# Redesigning an antibody against Protein C10, one side chain at a time

The target is Protein C10 from Chironomini, possibly a single domain of it: MSHSINLETTRSILIDILKAITLPENSKRINDAKSASGKETIKFFQNVFPIVMEIQMQVVTKYGFAGREGLVLYEQLVREFENTDQEIARLREQIRQNYLPPMSSGSSPDILI

The starting design is an antibody Fv: VH: EVQLVESGGGLVQPGGSLRLSCAASGFTITFYAMHWVRQAPGKGLEWVGWIATEFGFTDYADSVKGRFTISADTSKNTAYLQMNSLRAEDTAVYYCARGDKDDWYWGQGTLVTVSS VL: DIQMTQSPSSLSASVGDRVTITCRASQDIGSGLAWYQQKPGKAPKLLIYSDGSLGSGVPSRFSGSGSGTDFTLTISSLQPEDFATYYCQQDDSSPLTFGQGTKVEIK

This is the structural model for those sequences.
């Protein structure tokens, strides 16, 4: 199976995700979905998350993580590095900053690391 | 293909606790709102709560707030419903669901019975 | 919380009948309303979402209309497989809430 990754490959994937999410066409898609969501946190996630997932799937496919199942495997593997590597954790947080929800409803955020 | 499988239901006494699991396959829960919905025998649907797993935001119906906690473990691609201080009126089939703008995927449900 | 009130609570109908179910929200929810079908022992199935769009694989005899506070689900010609309970749900704001359900029974 070609889906094992090391720390350096994990950093490369995260950098590529950050680049893809900040591309003007993708940033516009995300911002349009945010606008359509108003102030409601649940609408935000229903409208925005599918776009973010699609972008991440396109990136991780280049590294052998094909489709939605590949994204699940990738997420499991990257979580292990995130717990032990500060740069991985920082890159994951930088990516999250591009689609932060409004703080108008729901509980306080948990840290998902 | 998208699948959700609930587990952990059973018989429990009032005041007791129970933890339900919702194992997902065919997608990553990281990028979705995951919901819990319950249905008491012979009754309608009642939304219980939700989690935005990436950020850990949660919200709950007033009937369960303070007693139920929704959490997720993205490394296992699984959402959880921790139910504490259970009451007879919590008896229901509990469904987990992935909520999309255009589509909702439901599990088959797991029965929780709260009885002396 | 937004209260969702369905009418009627139940109805009896024959194959081929036109069936109309209404749902009223306690405040303006725009077009943030979904309709679900549920058969005994099964999970709910999405029929109609948002602006009246059909869920995946849903027959065109189902239609949804309305906005704001008053919404309608219509089955233009009832089929044997349509005998079920129907729920509306608002997804405009948290907490999400369901109507109490409408049972459609064979006459």
């Amino acid at each position: 199976m070609s889906h094992s990754i090391n720390l350096e490959t994990t950093r490369s994937i995260l950098i590529d995700i950050l680049k893809a999410i900040t591309l003007p066409e993708n940033s516009k898609r995300i911002n349009d979905a945010k606008s359509a969501s108003g102030k409601e946190t649940i609408k935000f996630f229903q409208n925005v998350f599918p776009i973010v997932m699609e972008i991440q799937m396109q990136v991780v496919t280049k590294y052998g993580f094909a489709g939605r199942e590949g994204l699940v495997l990738y997420e499991q593997l990257v979580r292990e590095f995130e717990n032990t590597d500060q740069e991985i954790a920082r890159l994951r947080e930088q990516i999250r900053q591009n689609y932060l929800p409004p703080m108008s409803s729901g509980s306080s955020p948990d840290i998902l690391i | 293909e998208v699948q959700l499988v609930e587990s952990g239901g059973g018989l429990v006494q009032p005041g007791g606790s129970l933890r339900l699991s919702c194992a997902a396959s065919g997608f990553t829960i990281t990028f979705y709102a995951m919901h819990w919905v319950r249905q008491a025998p012979g009754k309608g649907l009642e939304w219980v709560g939700w989690i935005a797993t990436e950020f850990g935001f949660t919200d709950y119906a007033d009937s369960v707030k303070g007693r139920f906690t929704i959490s997720a473990d993205t490394s296992k691609n699984t959402a959880y419903l921790q139910m504490n201080s259970l009451r007879a009126e919590d008896t229901a089939v509990y469904y987990c669901a992935r909520g999309d703008k255009d589509d909702w995927y439901w599990g088959q449900g797991t029965l929780v019975t709260v009885s002396s | 919380d937004i209260q969702m009130t369905q009418s009627p609570s139940s109805l009896s109908a024959s194959v081929g009948d036109r069936v109309t179910i209404t749902c009223r929200a306690s405040q303006d929810i725009g077009s943030g309303l979904a309709w679900y079908q549920q058969k005994p022992g099964k999970a709910p199935k999405l029929l109609i979402y948002s602006d009246g769009s059909l869920g995946s694989g849903v027959p065109s005899r189902f239609s949804g209309s309305g906005s704001g506070t008053d919404f309608t689900l219509t089955i233009s010609s009832l089929q044997p497989e349509d005998f079920a309970t129907y729920y509306c749900q608002q997804d405009d704001s948290s907490p999400l809430t369901f109507g109490q359900g409408t049972k459609v029974e064979i006459k």

Numbering runs sequentially along each chain, with no antibody scheme. All structures and binding outcomes here come from computation, and none has been checked by experiment.

The Fv sits against a mostly helical surface. Heavy Trp50, Phe55 and Phe57 gather around target Phe45, heavy Phe31 and Tyr32 lean on target Met53, and heavy Glu54 pairs with target Arg79 and Arg96. The light chain meets target Glu40, Ile42 and Lys43. Each change is made on the working design, the best so far, and compared with it.

## 1. What does light G32D do?

Prediction: The modelled interaction gets stronger. Glycine in CDR-L1 has no lasting target contact, whereas aspartate rests against target Lys43 and forms a salt bridge, the likely source of the gain. Heavy Thr28 also picks up target Glu75. The working design now carries light G32D.

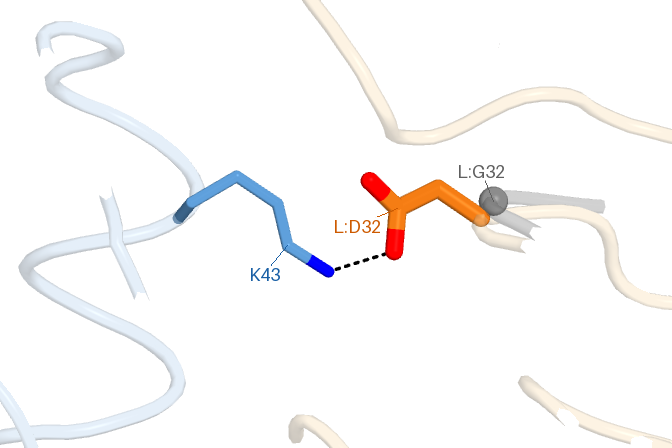
Light G32D beside target Lys43, with the old side chain gray, the new one orange and target residues blue. In every panel, a dashed line is a polar contact in that particular model; the text goes by what most predictions agree on, which may be fewer bonds.

## 2. How does light D91L fare?

Prediction: The change is predicted to be neutral and is not kept. This CDR-L3 aspartate has a salt bridge to target Lys43, which leucine only grazes. Neighboring light Asp92 takes up the pairing, which may cover the loss.

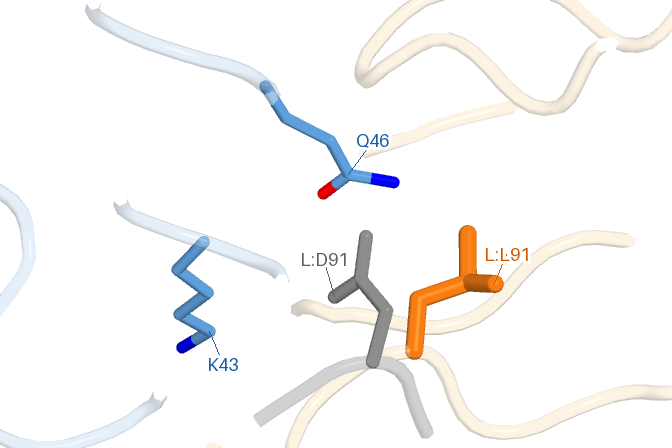
Light D91L with target Lys43 and Gln46.

## 3. What about light D92W, next door?

Prediction: The calculation disfavors it. Aspartate and tryptophan both merely brush target Glu40 and Lys43, so the large ring adds little. Light Asp32 also loses its packing against that lysine, but the same happens in the neutral design 2, leaving the cause unclear.

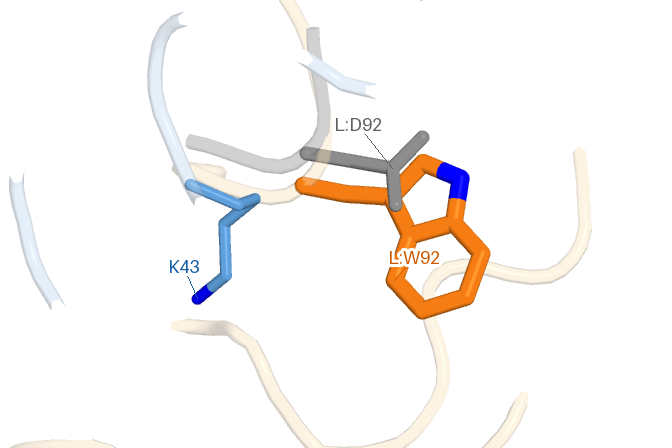
Light D92W near target Lys43.

## 4. What happens with heavy F31M?

Prediction: It is predicted to weaken binding. The CDR-H1 phenylalanine spans target Phe49, Val52, Met53, Gln56, Leu71 and Glu75. Methionine retains only Met53 and Leu71, and heavy Thr28 and Thr30 lose contacts too. A flexible chain apparently covers this broad patch less well than a ring.

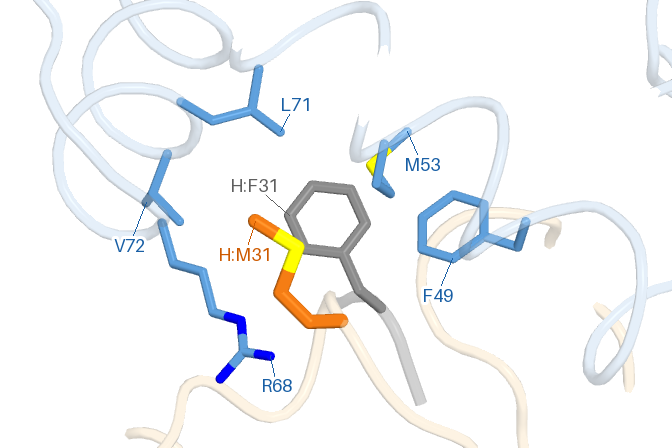
Heavy F31M with target Phe49, Met53 and Leu71, the old binder overlaid on the new pose.

## 5. How does heavy T30R affect the interface?

Prediction: The change is computed to be unfavorable. Threonine in CDR-H1 touches target Glu75, and arginine adds a salt bridge to it. However, the new charge lies near target Arg92 and Arg96, and heavy Glu54 loses its bridge to target Arg79. These costs probably outweigh the new pair.

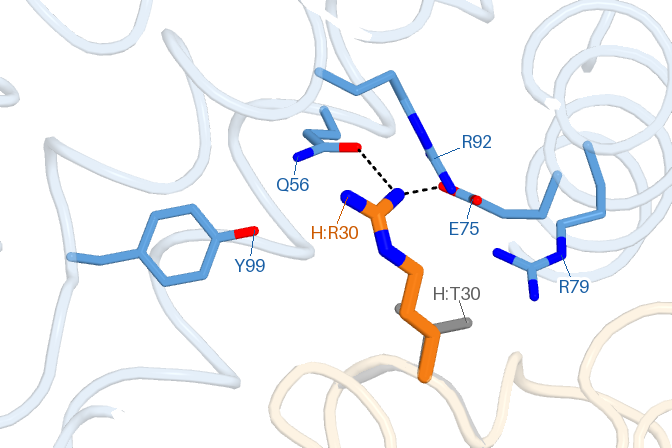
Heavy T30R among target Glu75, Arg79 and Arg92.

## 6. What does heavy T53L do?

Prediction: The modelled interaction gets much stronger. Threonine in CDR-H2 has no steady partner, while leucine reaches target Ile111 and the antibody settles differently. Heavy Thr28 gains a backbone hydrogen bond to target Glu75, and heavy Phe31 gains target Val78 and Arg92, as contacts with target Leu71 and Val72 are shed. The new seating may matter more than leucine's own contact. Heavy T53L joins the working design.

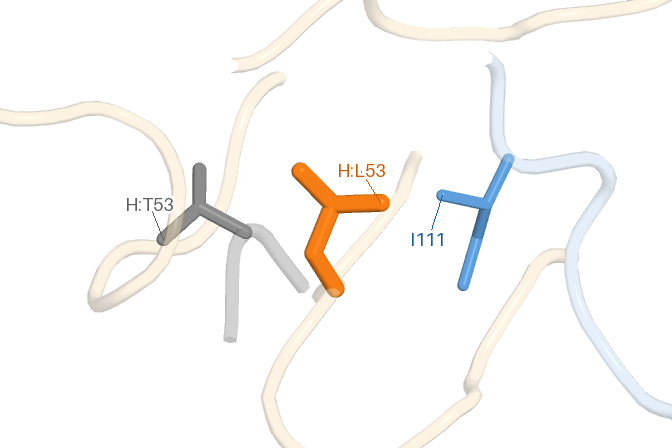
Heavy T53L beside target Ile111.

## 7. How does heavy E54Q fare?

Prediction: It is predicted to be strongly deleterious. The CDR-H2 glutamate forms a salt bridge with target Arg92, lies along Arg96 and hydrogen-bonds to Tyr99. Glutamine finds target Phe49 and Glu75 and makes a backbone hydrogen bond with Tyr99, but the bridge is gone and the antibody moves. With side chains so similar in shape, charge looks decisive.

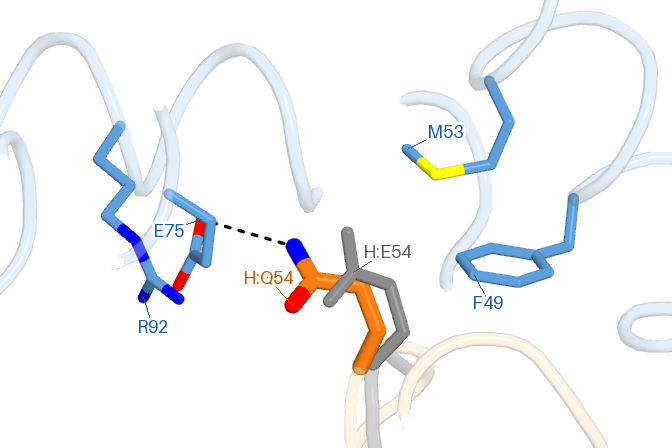
Heavy E54Q with target Phe49, Glu75 and Arg92, the old binder overlaid on the new pose.

## 8. What about heavy F57S?

Prediction: The modelled interaction gets weaker. This CDR-H2 ring nestles against target Thr41, Phe44, Phe45 and Pro101, while serine only skims target Thr41 and Ile111. It is presumably too small and polar to cover that largely hydrophobic surface.

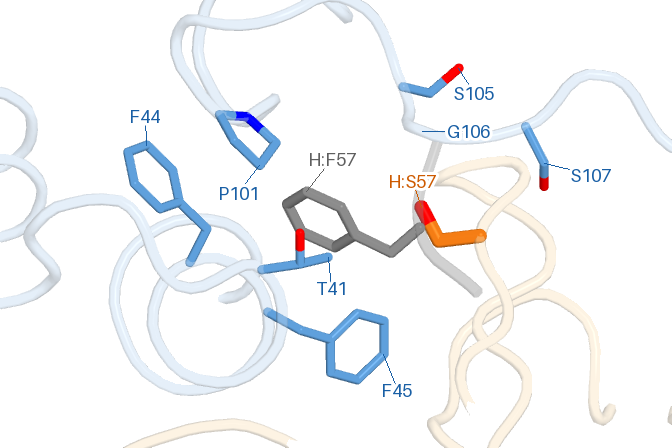
Heavy F57S facing target Thr41, Phe44, Phe45 and Pro101.

## 9. What happens with heavy W50L?

Prediction: The calculation strongly disfavors it. The CDR-H2 tryptophan covers target Thr41, Ile42 and Phe45, but leucine holds only Ile42. The antibody repositions, and heavy Phe31 leaves target Val78 and Arg92. Hydrophobicity alone seems insufficient without the indole's breadth.

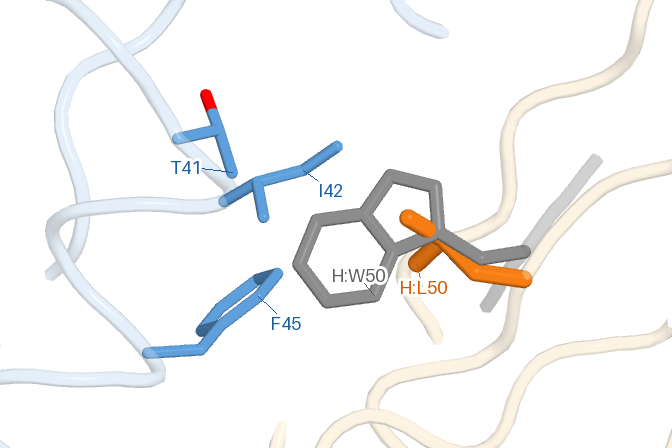
Heavy W50L with target Thr41, Ile42 and Phe45.

## 10. What does heavy A33D do?

Prediction: It is computed to be highly unfavorable. The CDR-H1 alanine sits against target Phe45. With aspartate, the calculation finds no reliable placement for the antibody, so new contacts cannot be described. Burying a charge against an aromatic ring is a plausible cause.

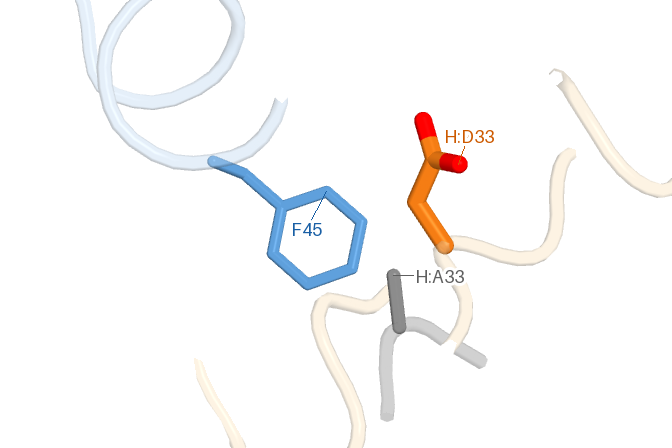
Heavy A33D at target Phe45.

## 11. How does heavy F31K fare?

Prediction: It is predicted to weaken binding sharply. Phenylalanine now lies against target Glu75, Val78 and Arg92, whereas lysine touches only target Met53. The antibody shifts, and heavy Thr28 and Tyr32 lose their hydrogen bonds to target Glu75. As with methionine, a flexible chain seems a poor substitute for the ring.

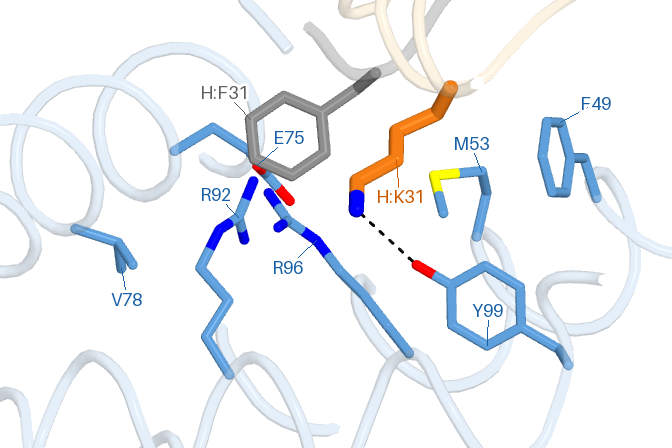
Heavy F31K with target Met53, Glu75, Val78 and Arg92.

## 12. What about light D92Y?

Prediction: The modelled interaction is about the same, and the working design stands. Both residues only skirt target Glu40, Ile42 and Lys43. A distant backbone hydrogen bond appears between heavy Thr74 and target Leu112, without net benefit. Like tryptophan earlier, tyrosine finds little to grip.

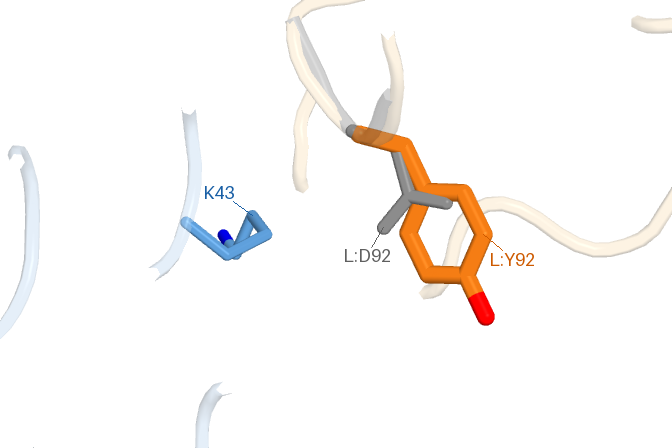
Light D92Y near target Lys43.

## 13. What happens with heavy D100E?

Prediction: The change is favored by the calculation. Aspartate in CDR-H3 makes no sustained contact, but glutamate, one methylene longer, reaches target Phe49. Elsewhere, heavy Glu54 gains a salt bridge to target Arg96, and framework heavy Thr74 hydrogen-bonds to target Asn83. The charge is unchanged, so reach is the likely advantage. Heavy D100E enters the working design.

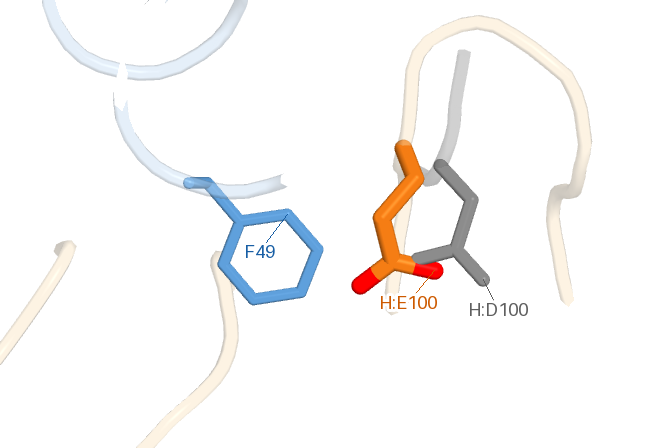
Heavy D100E beside target Phe49.

## 14. How does heavy F57Y affect the interface?

Prediction: It is predicted to be deleterious. Tyrosine keeps target Thr41 and Pro101 and adds Ser104, but gives up Phe44 and Phe45. Serine loses that same aromatic pair, suggesting that the site prefers a wholly nonpolar ring.

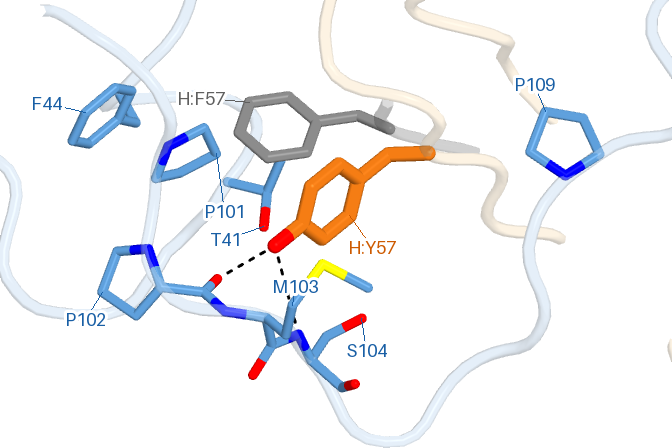
Heavy F57Y with target Thr41, Phe44, Pro101 and Ser104.

## 15. What does heavy T28H do?

Prediction: The calculation disfavors it. Histidine preserves the CDR-H1 threonine's contacts with target Glu75 and Arg79, adding a touch on Gln76 and a hydrogen bond to Arg79. Meanwhile, framework heavy Thr74 and Asn77 lose target Asn83 and Arg79, respectively. The local gains may come at the framework's expense.

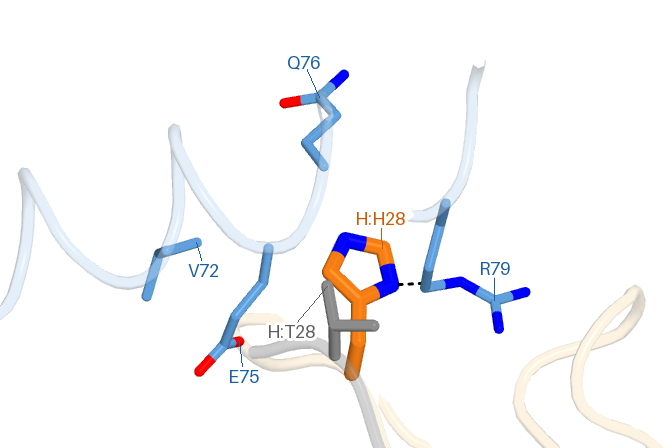
Heavy T28H with target Glu75, Gln76 and Arg79.

## 16. How does heavy T30K fare?

Prediction: The modelled interaction gets weaker. Threonine now only grazes target Glu82 and Arg92. Lysine bridges to Glu82 but brings positive charge close to Arg92, and the same framework contacts disappear as in design 15. As with arginine here, nearby repulsion probably offsets the salt bridge.

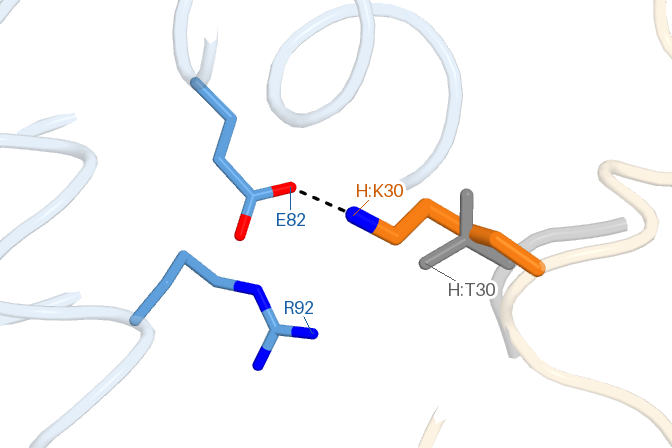
Heavy T30K with target Glu82 and Arg92.

## 17. What about heavy Y32F?

Prediction: It is computed to be unfavorable. Either ring in CDR-H1 contacts target Phe49, Met53 and Glu75, but only tyrosine hydrogen-bonds to Glu75. Heavy Thr74 also loses its bond to target Asn83. Since only a hydroxyl is removed, that group appears to contribute.

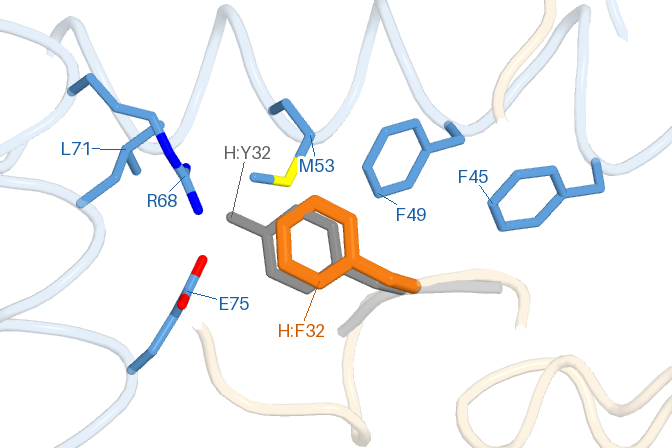
Heavy Y32F with target Phe49, Met53 and Glu75.

## 18. What happens with heavy L53D?

Prediction: It is predicted to weaken binding greatly. By now leucine has no steady target contact, and neither does aspartate. Yet the antibody reorients, heavy Thr28 and Phe31 lose contacts, and heavy Glu100 finds a salt bridge with target Arg68. Direct contacts cannot explain the result, so leucine may act by shaping its loop.

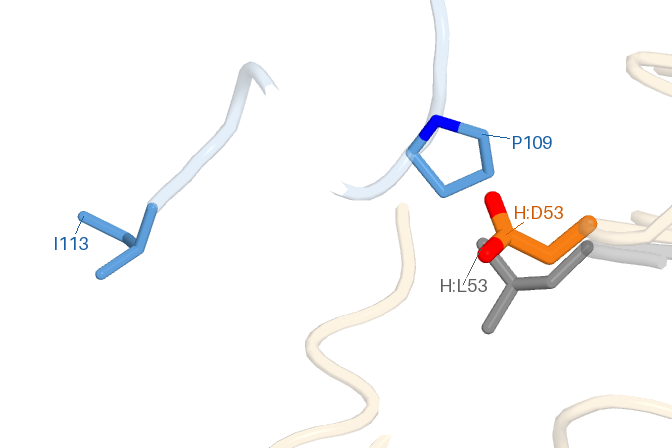
Heavy L53D with target Pro109 and Ile113.

## What the predictions favor

The best design carries light G32D + heavy T53L + heavy D100E. Its interface is confidently modelled, and it is predicted to bind far better than the start: VH: EVQLVESGGGLVQPGGSLRLSCAASGFTITFYAMHWVRQAPGKGLEWVGWIALEFGFTDYADSVKGRFTISADTSKNTAYLQMNSLRAEDTAVYYCARGEKDDWYWGQGTLVTVSS VL: DIQMTQSPSSLSASVGDRVTITCRASQDIGSDLAWYQQKPGKAPKLLIYSDGSLGSGVPSRFSGSGSGTDFTLTISSLQPEDFATYYCQQDDSSPLTFGQGTKVEIK

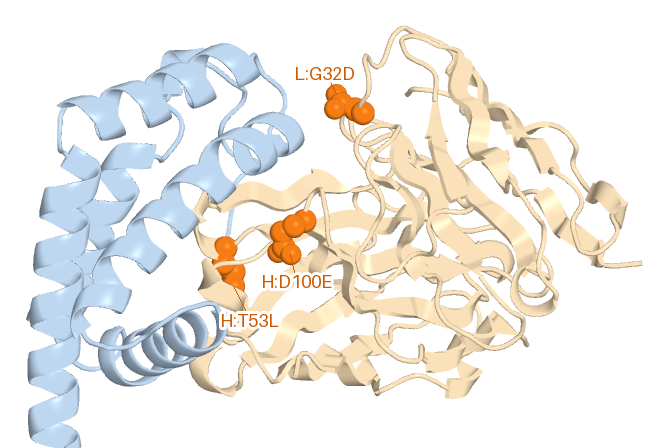
The final complex, with the target pale blue, the binder pale orange and side chains that differ from the start as orange spheres.

The predictions favor a hydrophobic center around target Phe45, supplied by tryptophan at heavy 50, phenylalanine at heavy 57 and a small alanine at heavy 33. Heavy Phe55 joins this cluster, though it is never varied. Along the target helix bearing Glu75, they favor phenylalanine at heavy 31, tyrosine with its hydroxyl at heavy 32 and threonine at heavy 28. Leucine at heavy 53 seems to support the overall seating.

Acidic side chains are favored where they meet the target's positive charges: glutamate at heavy 54 for Arg92 and Arg96, and aspartate at light 32 for Lys43. Glutamate at heavy 100 supplies the reach to target Phe49. Light 91 and 92 are more tolerant, but gain nothing from the hydrophobic residues tried.

The calculations argue against replacing the central rings with smaller or flexible side chains, adding a hydroxyl at heavy 57, and placing aspartate at heavy 33 or 53. They also disfavor positive charge at heavy 30, close to target Arg92, even when it makes a salt bridge.